The target was a DUF192 domain-containing protein from Halobiforma.

Target sequence: MRRRLVLASTGSIVLTSLSGCLSSVRGFFRDDEIDGHESGEIEVVVEGESIDFTADRFQAENAEDSSVYFHFHEGHEPWFMERKRVTFAEAIDLLPHFAYENADGNHVVTFDGTTYDERDGGTTIRFEINGEAVDPTERKLYDGDELFLEIATED

Starting minibinder: MIVRVRVREENRERFVRHLKMFSEAVRQPVEPVFLGGGLAEVEIEERDREYFQIAFGSLAEILN

Predicted starting complex, target first:
């Protein structure tokens, strides 16, 4: 009995995915490391137009600037996240034809060469996950997350 | 495990390039062995089979 308890308390079992020795380092990086893939949904609306991520130019098989960390696949609608857990902001910055920047606490998104800056009057940029507003620079993505980004402008 | 695929000539460069991305994703070297006539074999871990099918289903016909 005691030896089984000792094995449990030595943290070998905890090292499998739940331990460790408070290896604060390992516990810290477990949220950032992915040993497979996670996936979820996304909608991006730019000036009233929903982006079609099933188009070739967004998919890893066709877009050579796709990232291993966050991308789309041909024939599949979900986003895929691998190797490293990213934030929503990082995910947008990793997509072909997109870039994200936080400029003095303001969202700045570039799409197809057009830069949308929250500081410009009439520009609104919203990030939501599962229907709730989030800080995209802080909110990490998890399996099943439904992502929403809206860029709206008033002429 | 060994995955056998048939890769059409027009997809061969994309297939090889995408294998490099796949190898990076799964953190293991993954190299094709081309056997002629578009036939290739790729050794992967069993746990990665479903992901391989997702990543390569449009680039190759998976035979097993």
């Amino acid at each position: 009995m005691r030896r089984r308890l000792v094995l449990a308390s030595t943290g070998s079992i905890v090292l499998t995915s739940l331990s460790g020795c408070l290896s604060s380092v390992r516990g810290f990086f477990r949220d950032d490391e992915i040993d497979g893939h996670e996936s979820g949904e996304i909608e991006v609306v730019v000036e009233g137009e929903s982006i079609d991520f099933t188009a070739d130019r967004f998919q890893a098989e066709n877009a050579e600037d796709s990232s291993v960390y966050f991308h789309f696949h041909e024939g599949h609608e979900p986003w895929f996240m691998e190797r490293k857990r990213v934030t929503f902001a990082e995910a947008i910055d990793l997509l072909p034809h997109f870039a994200y920047e936080n400029a003095d606490g303001n969202h700045v998104v570039t799409f197809d060469g057009t830069t949308y800056d929250e500081r410009d009057g009439g520009t609104t940029i919203r990030f939501e996950i599962n229907g709730e507003a989030v800080d995209p620079t802080e909110r990490k993505l998890y399996d099943g997350d439904e992502l929403f980004l809206e860029i709206a402008t008033e002429d | 495990m060994i995955v056998r695929v048939r890769v059409r000539e027009e997809n061969r460069e994309r297939f090889v390039r995408h294998l490099k991305m796949f190898s990076e994703a799964v953190r293991q070297p993954v190299e094709p062995v081309f056997l002629g006539g578009g036939l290739a074999e790729v050794e992967i871990e069993e746990r990665d089979r479903e992901y391989f099918q997702i990543a390569f289903g449009s680039l190759a016909e998976i035979l097993n």

All structures and binding effects here are model predictions, and experiments might show something different.

## Round 1: A25->N

A25, on the binder's first helix, only grazed target residues V68, E82 and R83. The mutation A25->N was classed as reducing predicted affinity, so the starting design remained the baseline. The variant could not be placed reliably on the target. Perhaps this spot had little room for anything larger than alanine.

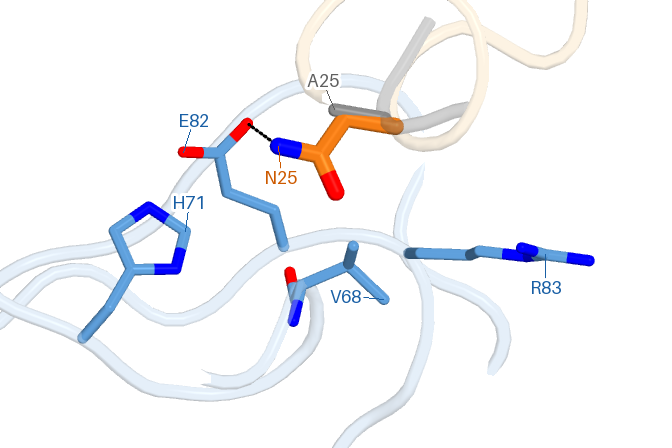
A25->N, with the old side chain in gray, the new one in orange, and target residues V68, H71, E82 and R83 in blue. In every panel, a dashed line is a polar contact in that particular model; the text goes by what most predictions agree on, which may be fewer bonds.

## Round 2: S58->Y

On the binder's second helix, S58 rested against target E74 and hydrogen-bonded to it. Carrying S58->Y, the binder was predicted to bind less well than the baseline. Its bound position was uncertain, but a bulky ring may have been unable to reproduce serine's short-range hydrogen bond.

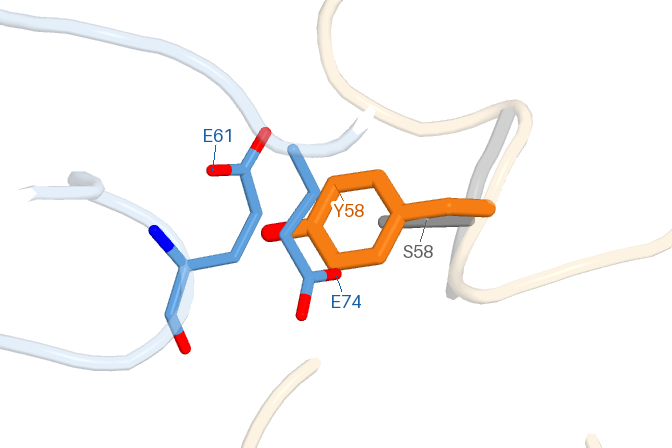
S58->Y, overlaid on the baseline's pose, with target E61 and E74.

## Round 3: R17->Q

Binder R17, on the first helix, lay against target E64 and formed a salt bridge with it. The computed verdict on R17->Q was a weaker binder. No dependable complex emerged, though glutamine, shorter and uncharged, plausibly lacked arginine's reach toward this acidic loop.

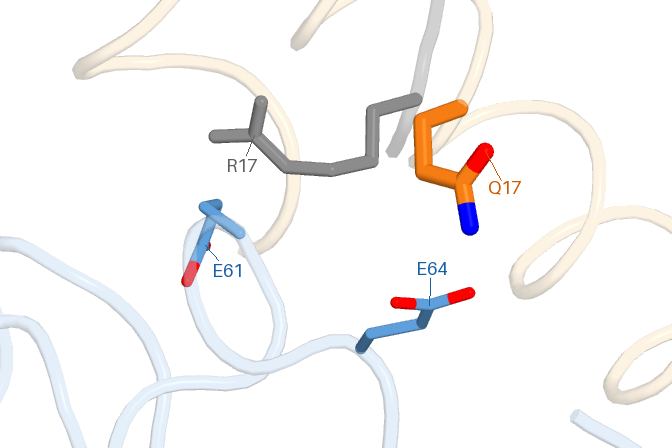
R17->Q beside target E61 and E64.

## Round 4: R17->G

R17->G removed the side chain that met target E64 altogether. This hurt predicted binding and left the binder's placement unclear. Besides giving up arginine's contacts, glycine may have loosened the helix.

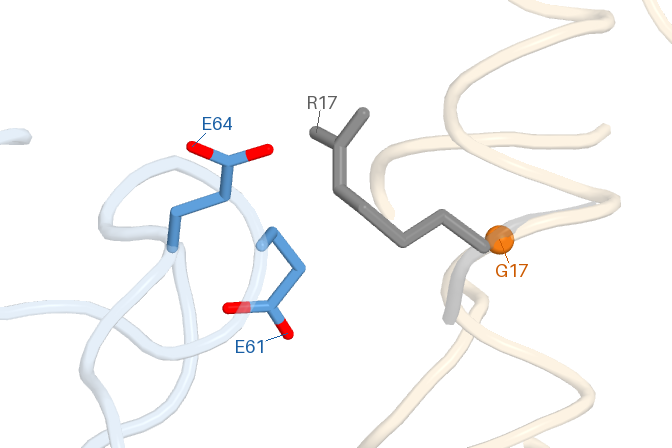
R17->G with target E61 and E64.

## Round 5: M21->L

Binder M21, a turn farther along the first helix, nestled among target A60, V68 and H71. M21->L came out as affinity-reducing in the prediction, with no trustworthy bound structure. Leucine is also hydrophobic, so its branched shape may have fitted less well than methionine's flexible chain.

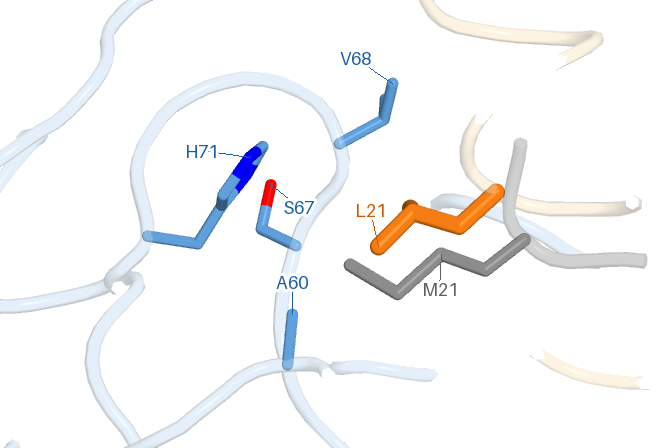
M21->L among target A60, S67, V68 and H71.

## Round 6: M21->Y

M21->Y put an aromatic ring where methionine had touched target A60, V68 and H71. With it, the binder fell below the baseline in modelled binding. The new contacts could not be established, but a rigid ring was probably awkward in this space.

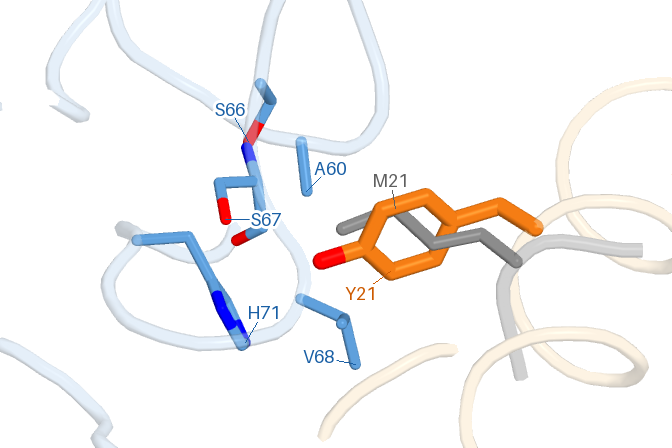
M21->Y among target A60, S66, S67, V68 and H71.

## Round 7: H18->L

H18, on the binder's first helix, leaned on target A60 and E61. The verdict on H18->L was a far better predicted binder, and it became the baseline.

Leucine touched the same residues, and may simply have fitted the target's alanine and the carbon stem of its glutamate better than polar histidine did. Elsewhere, binder R17 traded its salt bridge with target E64 for a hydrogen bond to the backbone of A60. Binder A25 settled against target E82, and binder Y51 against target H73.

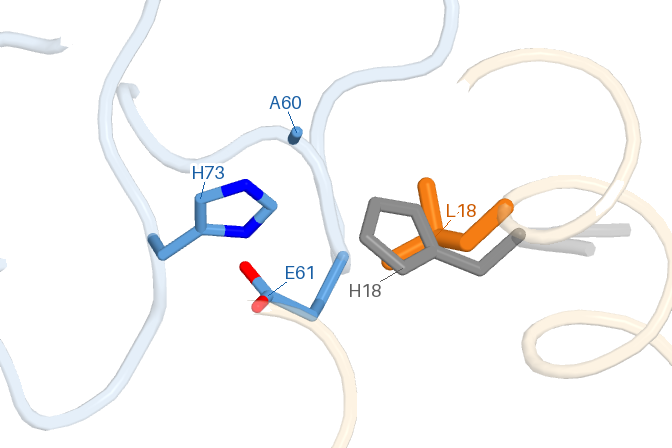
H18->L with target A60, E61 and H73.

## Round 8: M21->L

M21->L was tried again, now alongside L18, replacing the methionine that still contacted target A60, V68 and H71. It hurt predicted binding badly, and no convincing bound arrangement was found. The nearby leucine apparently had not relaxed the shape requirement at position 21.

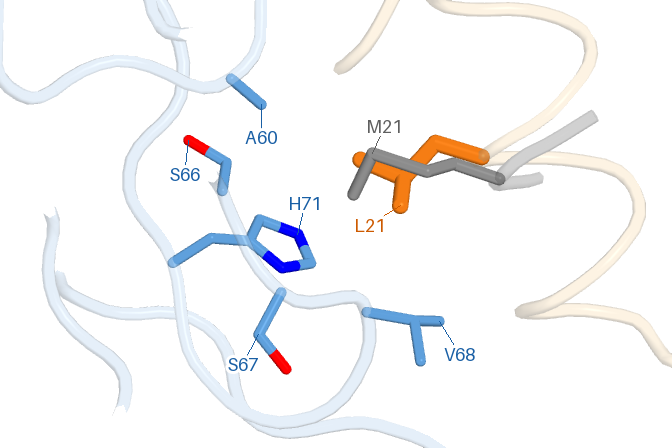
M21->L near target A60, S66, S67, V68 and H71.

## Round 9: L59->F

L59, on the binder's second helix, sat against target E61. L59->F was classed as roughly neutral for predicted affinity and was not kept.

Phenylalanine maintained that contact. Binder R14 gained packing and a backbone hydrogen bond with target E61, while binder Y51 lost packing against target H73 and F80. These shifts may have offset each other.

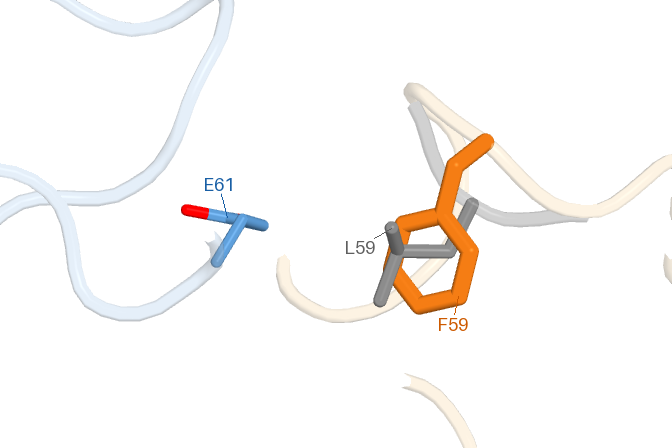
L59->F beside target E61.

## Round 10: E24->K

E24, on the binder's first helix, touched target V68 and shared a backbone hydrogen bond with target R83. With E24->K, modelled binding was far weaker than the baseline's. The complex was too uncertain to interpret, but reversing the charge near the target's positive R83 could have introduced repulsion.

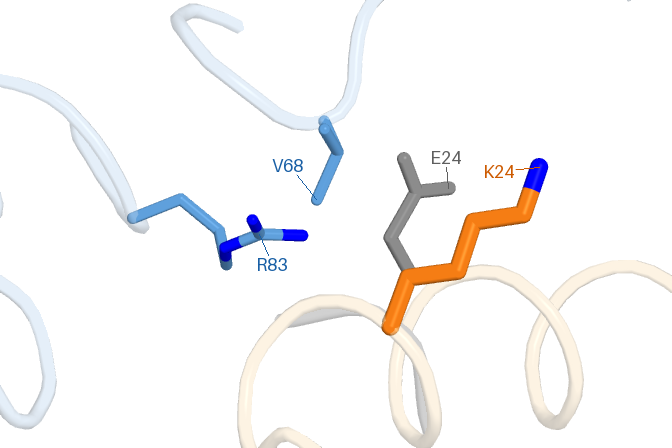
E24->K, overlaid on the baseline's pose, with target V68 and R83.

## Round 11: A55->Y

A55, on the binder's second helix, contacted target H73. The A55->Y variant was judged an improved binder in the prediction, and Y55 joined L18 in the baseline.

Tyrosine kept the H73 contact and reached target E82, adding packing and a hydrogen bond that likely explained the gain. Binder Y51 exchanged its hydrogen bonds to target H71 and H73 for contact with G36 and a hydrogen bond to the H37 backbone. Binder R47 lost a salt bridge to target D35.

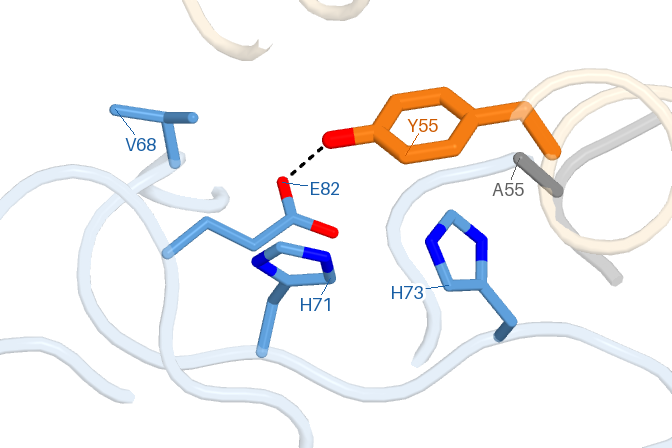
A55->Y with target V68, H71, H73 and E82.

## Round 12: A25->V

In this baseline, binder A25 made only glancing contact with target V68, E82 and R83. When evaluated, A25->V hurt predicted binding.

Valine pressed against target E82, and binder Y55 gained a hydrogen bond to target H71, but binder R27 lost its bond to the backbone of target R83. As with asparagine, extra bulk may have disturbed a close fit.

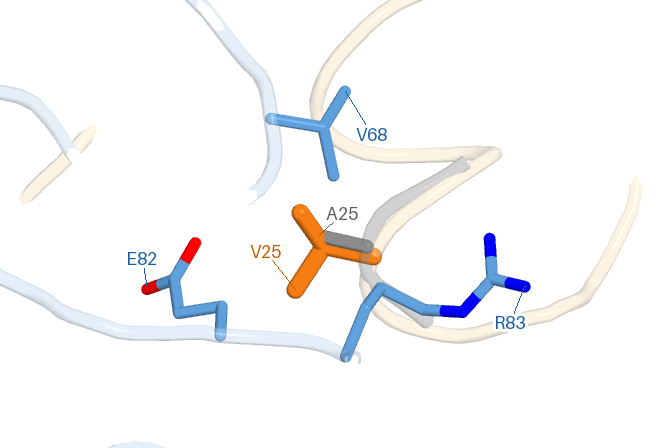
A25->V near target V68, E82 and R83.

## Round 13: M21->F

M21->F offered a wholly nonpolar ring to methionine's partners, target A60, V68 and H71. It was classed as sharply reducing predicted affinity.

Phenylalanine retained those partners and added target S66 and S67, so the contacts alone did not explain the drop. Together with leucine and tyrosine, it suggested a need for a slim, flexible side chain.

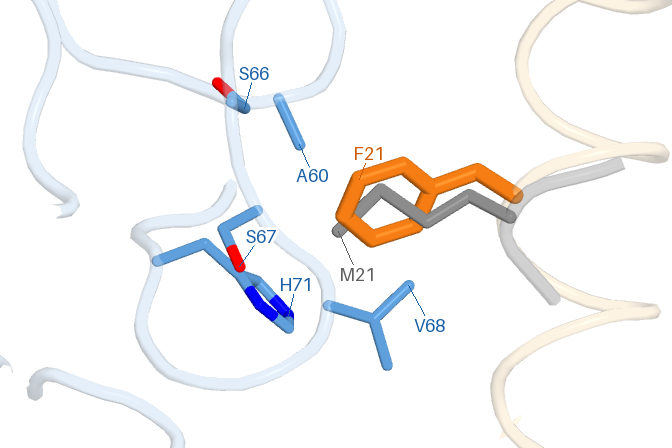
M21->F among target A60, S66, S67, V68 and H71.

## Round 14: R17->K

By now, binder R17 hydrogen-bonded to the backbone of target A60 and E61 while lying along E64. Carrying R17->K, the binder was expected to bind more weakly than the baseline.

Lysine found no lasting contact. Binder R14 lost its salt bridge to target E74, and binder Y51 gave up target G36 and the H37 backbone for a hydrogen bond to E82. Positive charge alone seemed insufficient without arginine's forked, hydrogen-bonding tip.

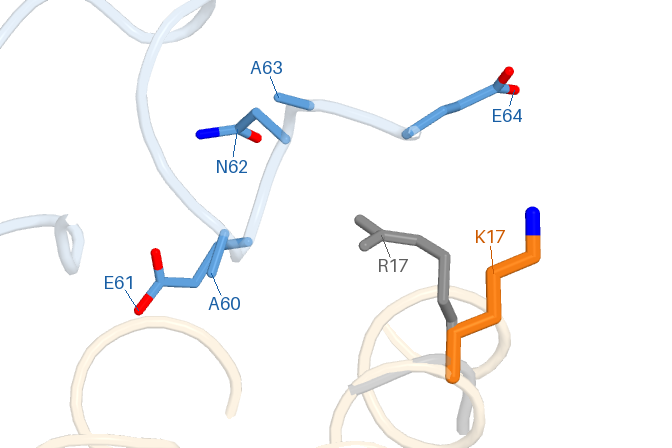
R17->K beside the target loop from A60 to E64.

## Round 15: I54->F

I54, on the binder's second helix, was tucked against target H73, H76 and F80. The computed verdict on I54->F was a much poorer binder.

The ring touched the same residues, but contacts shifted elsewhere. Binder R14 and M21 gained packing, while R17 lost its bond to target A60, and binder Y51 its hold on target G36 and the H37 backbone. The larger side chain may have nudged both helices out of position.

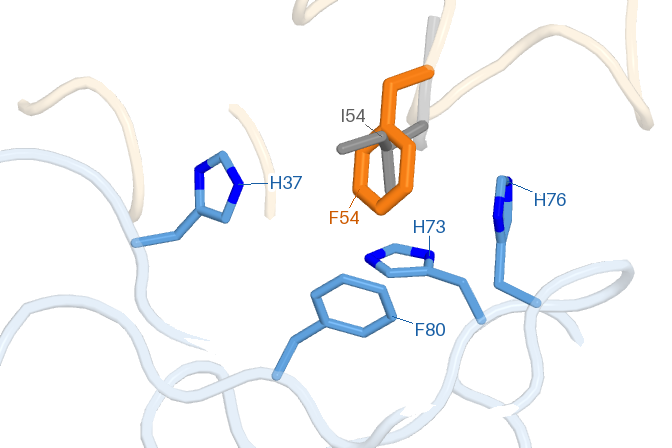
I54->F with target H37, H73, H76 and F80.

## Round 16: R17->Y

R17->Y replaced the arginine that held the backbone of target A60 and E61 and rested on E64. It hurt modelled binding severely.

Tyrosine bonded to the backbone of target E64 instead. Binder R14 and Y51 shifted much as they had with lysine, although R14 also gained a bond to the target's E61 backbone. Every replacement tried here pointed to arginine's reach and bonding geometry as the likely requirement.

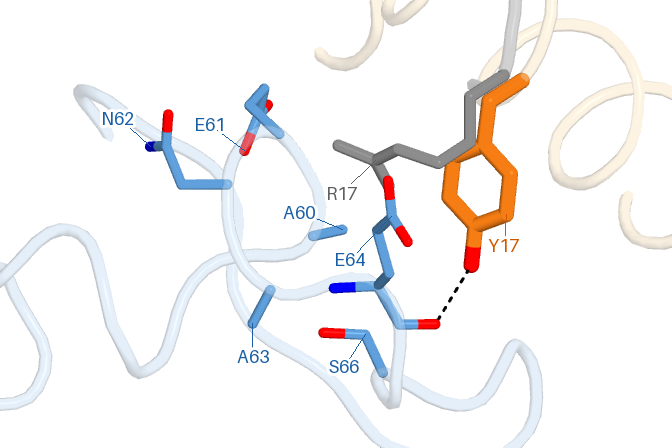
R17->Y with target A60, E61, N62, A63, E64 and S66.

## Round 17: Y51->R

Y51, on the binder's second helix, lay against target G36 and H37 and hydrogen-bonded to the H37 backbone. Y51->R was classed as enhancing predicted affinity and was kept.

Arginine preserved the packing, bonded to the backbone of target G36 instead, and added a salt bridge to target E82. Its charge probably suited this acidic neighborhood better than neutral tyrosine.

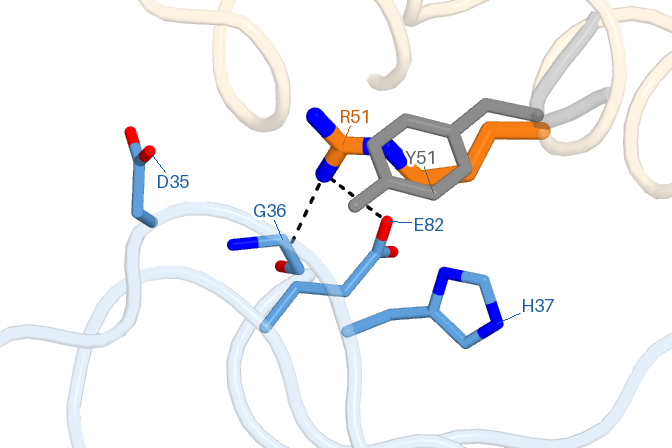
Y51->R with target D35, G36, H37 and E82.

## What the predictions favor

The best design carried H18->L/Y51->R/A55->Y. It was predicted to bind far better than the start, with a confidently modelled interface.

Final sequence: MIVRVRVREENRERFVRLLKMFSEAVRQPVEPVFLGGGLAEVEIEERDRERFQIYFGSLAEILN

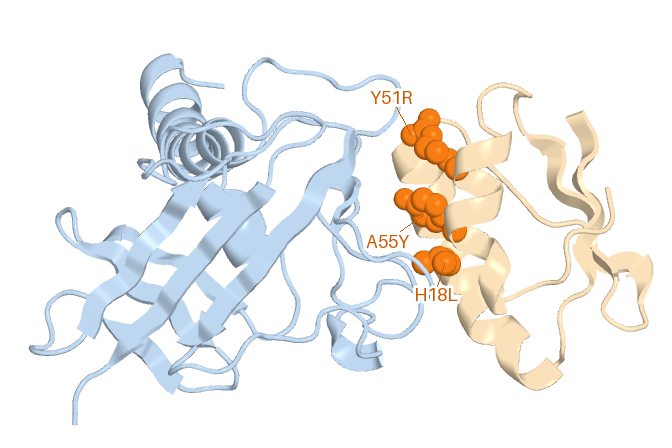
The final complex, with the target in pale blue, the binder in pale orange and the mutated side chains as orange spheres.

On the binder's first helix, the predictions favor hydrophobic leucine at 18 against target A60 and E61, flexible methionine at 21 among target A60, V68 and H71, and arginine at 17 to grip the target's backbone. On the second, they favor arginine at 51 and tyrosine at 55, both engaging target E82. Isoleucine at 54 suits target H73, H76 and F80, and a small serine at 58 suits target E74. Position 59 accepts leucine or phenylalanine.

Binder R14, R27 and R47 formed salt bridges with target E74, E33 and D35, respectively, in the final model, though none was tested by mutation.

The predictions argue against enlarging binder A25, placing aromatic rings at 17, 21, 54 or 58, and swapping E24 for lysine, acidic as much of the site is. Even the conservative M21->L and R17->K lowered predicted binding, suggesting that this target needs a matching side-chain shape as well as suitable charge or hydrophobicity.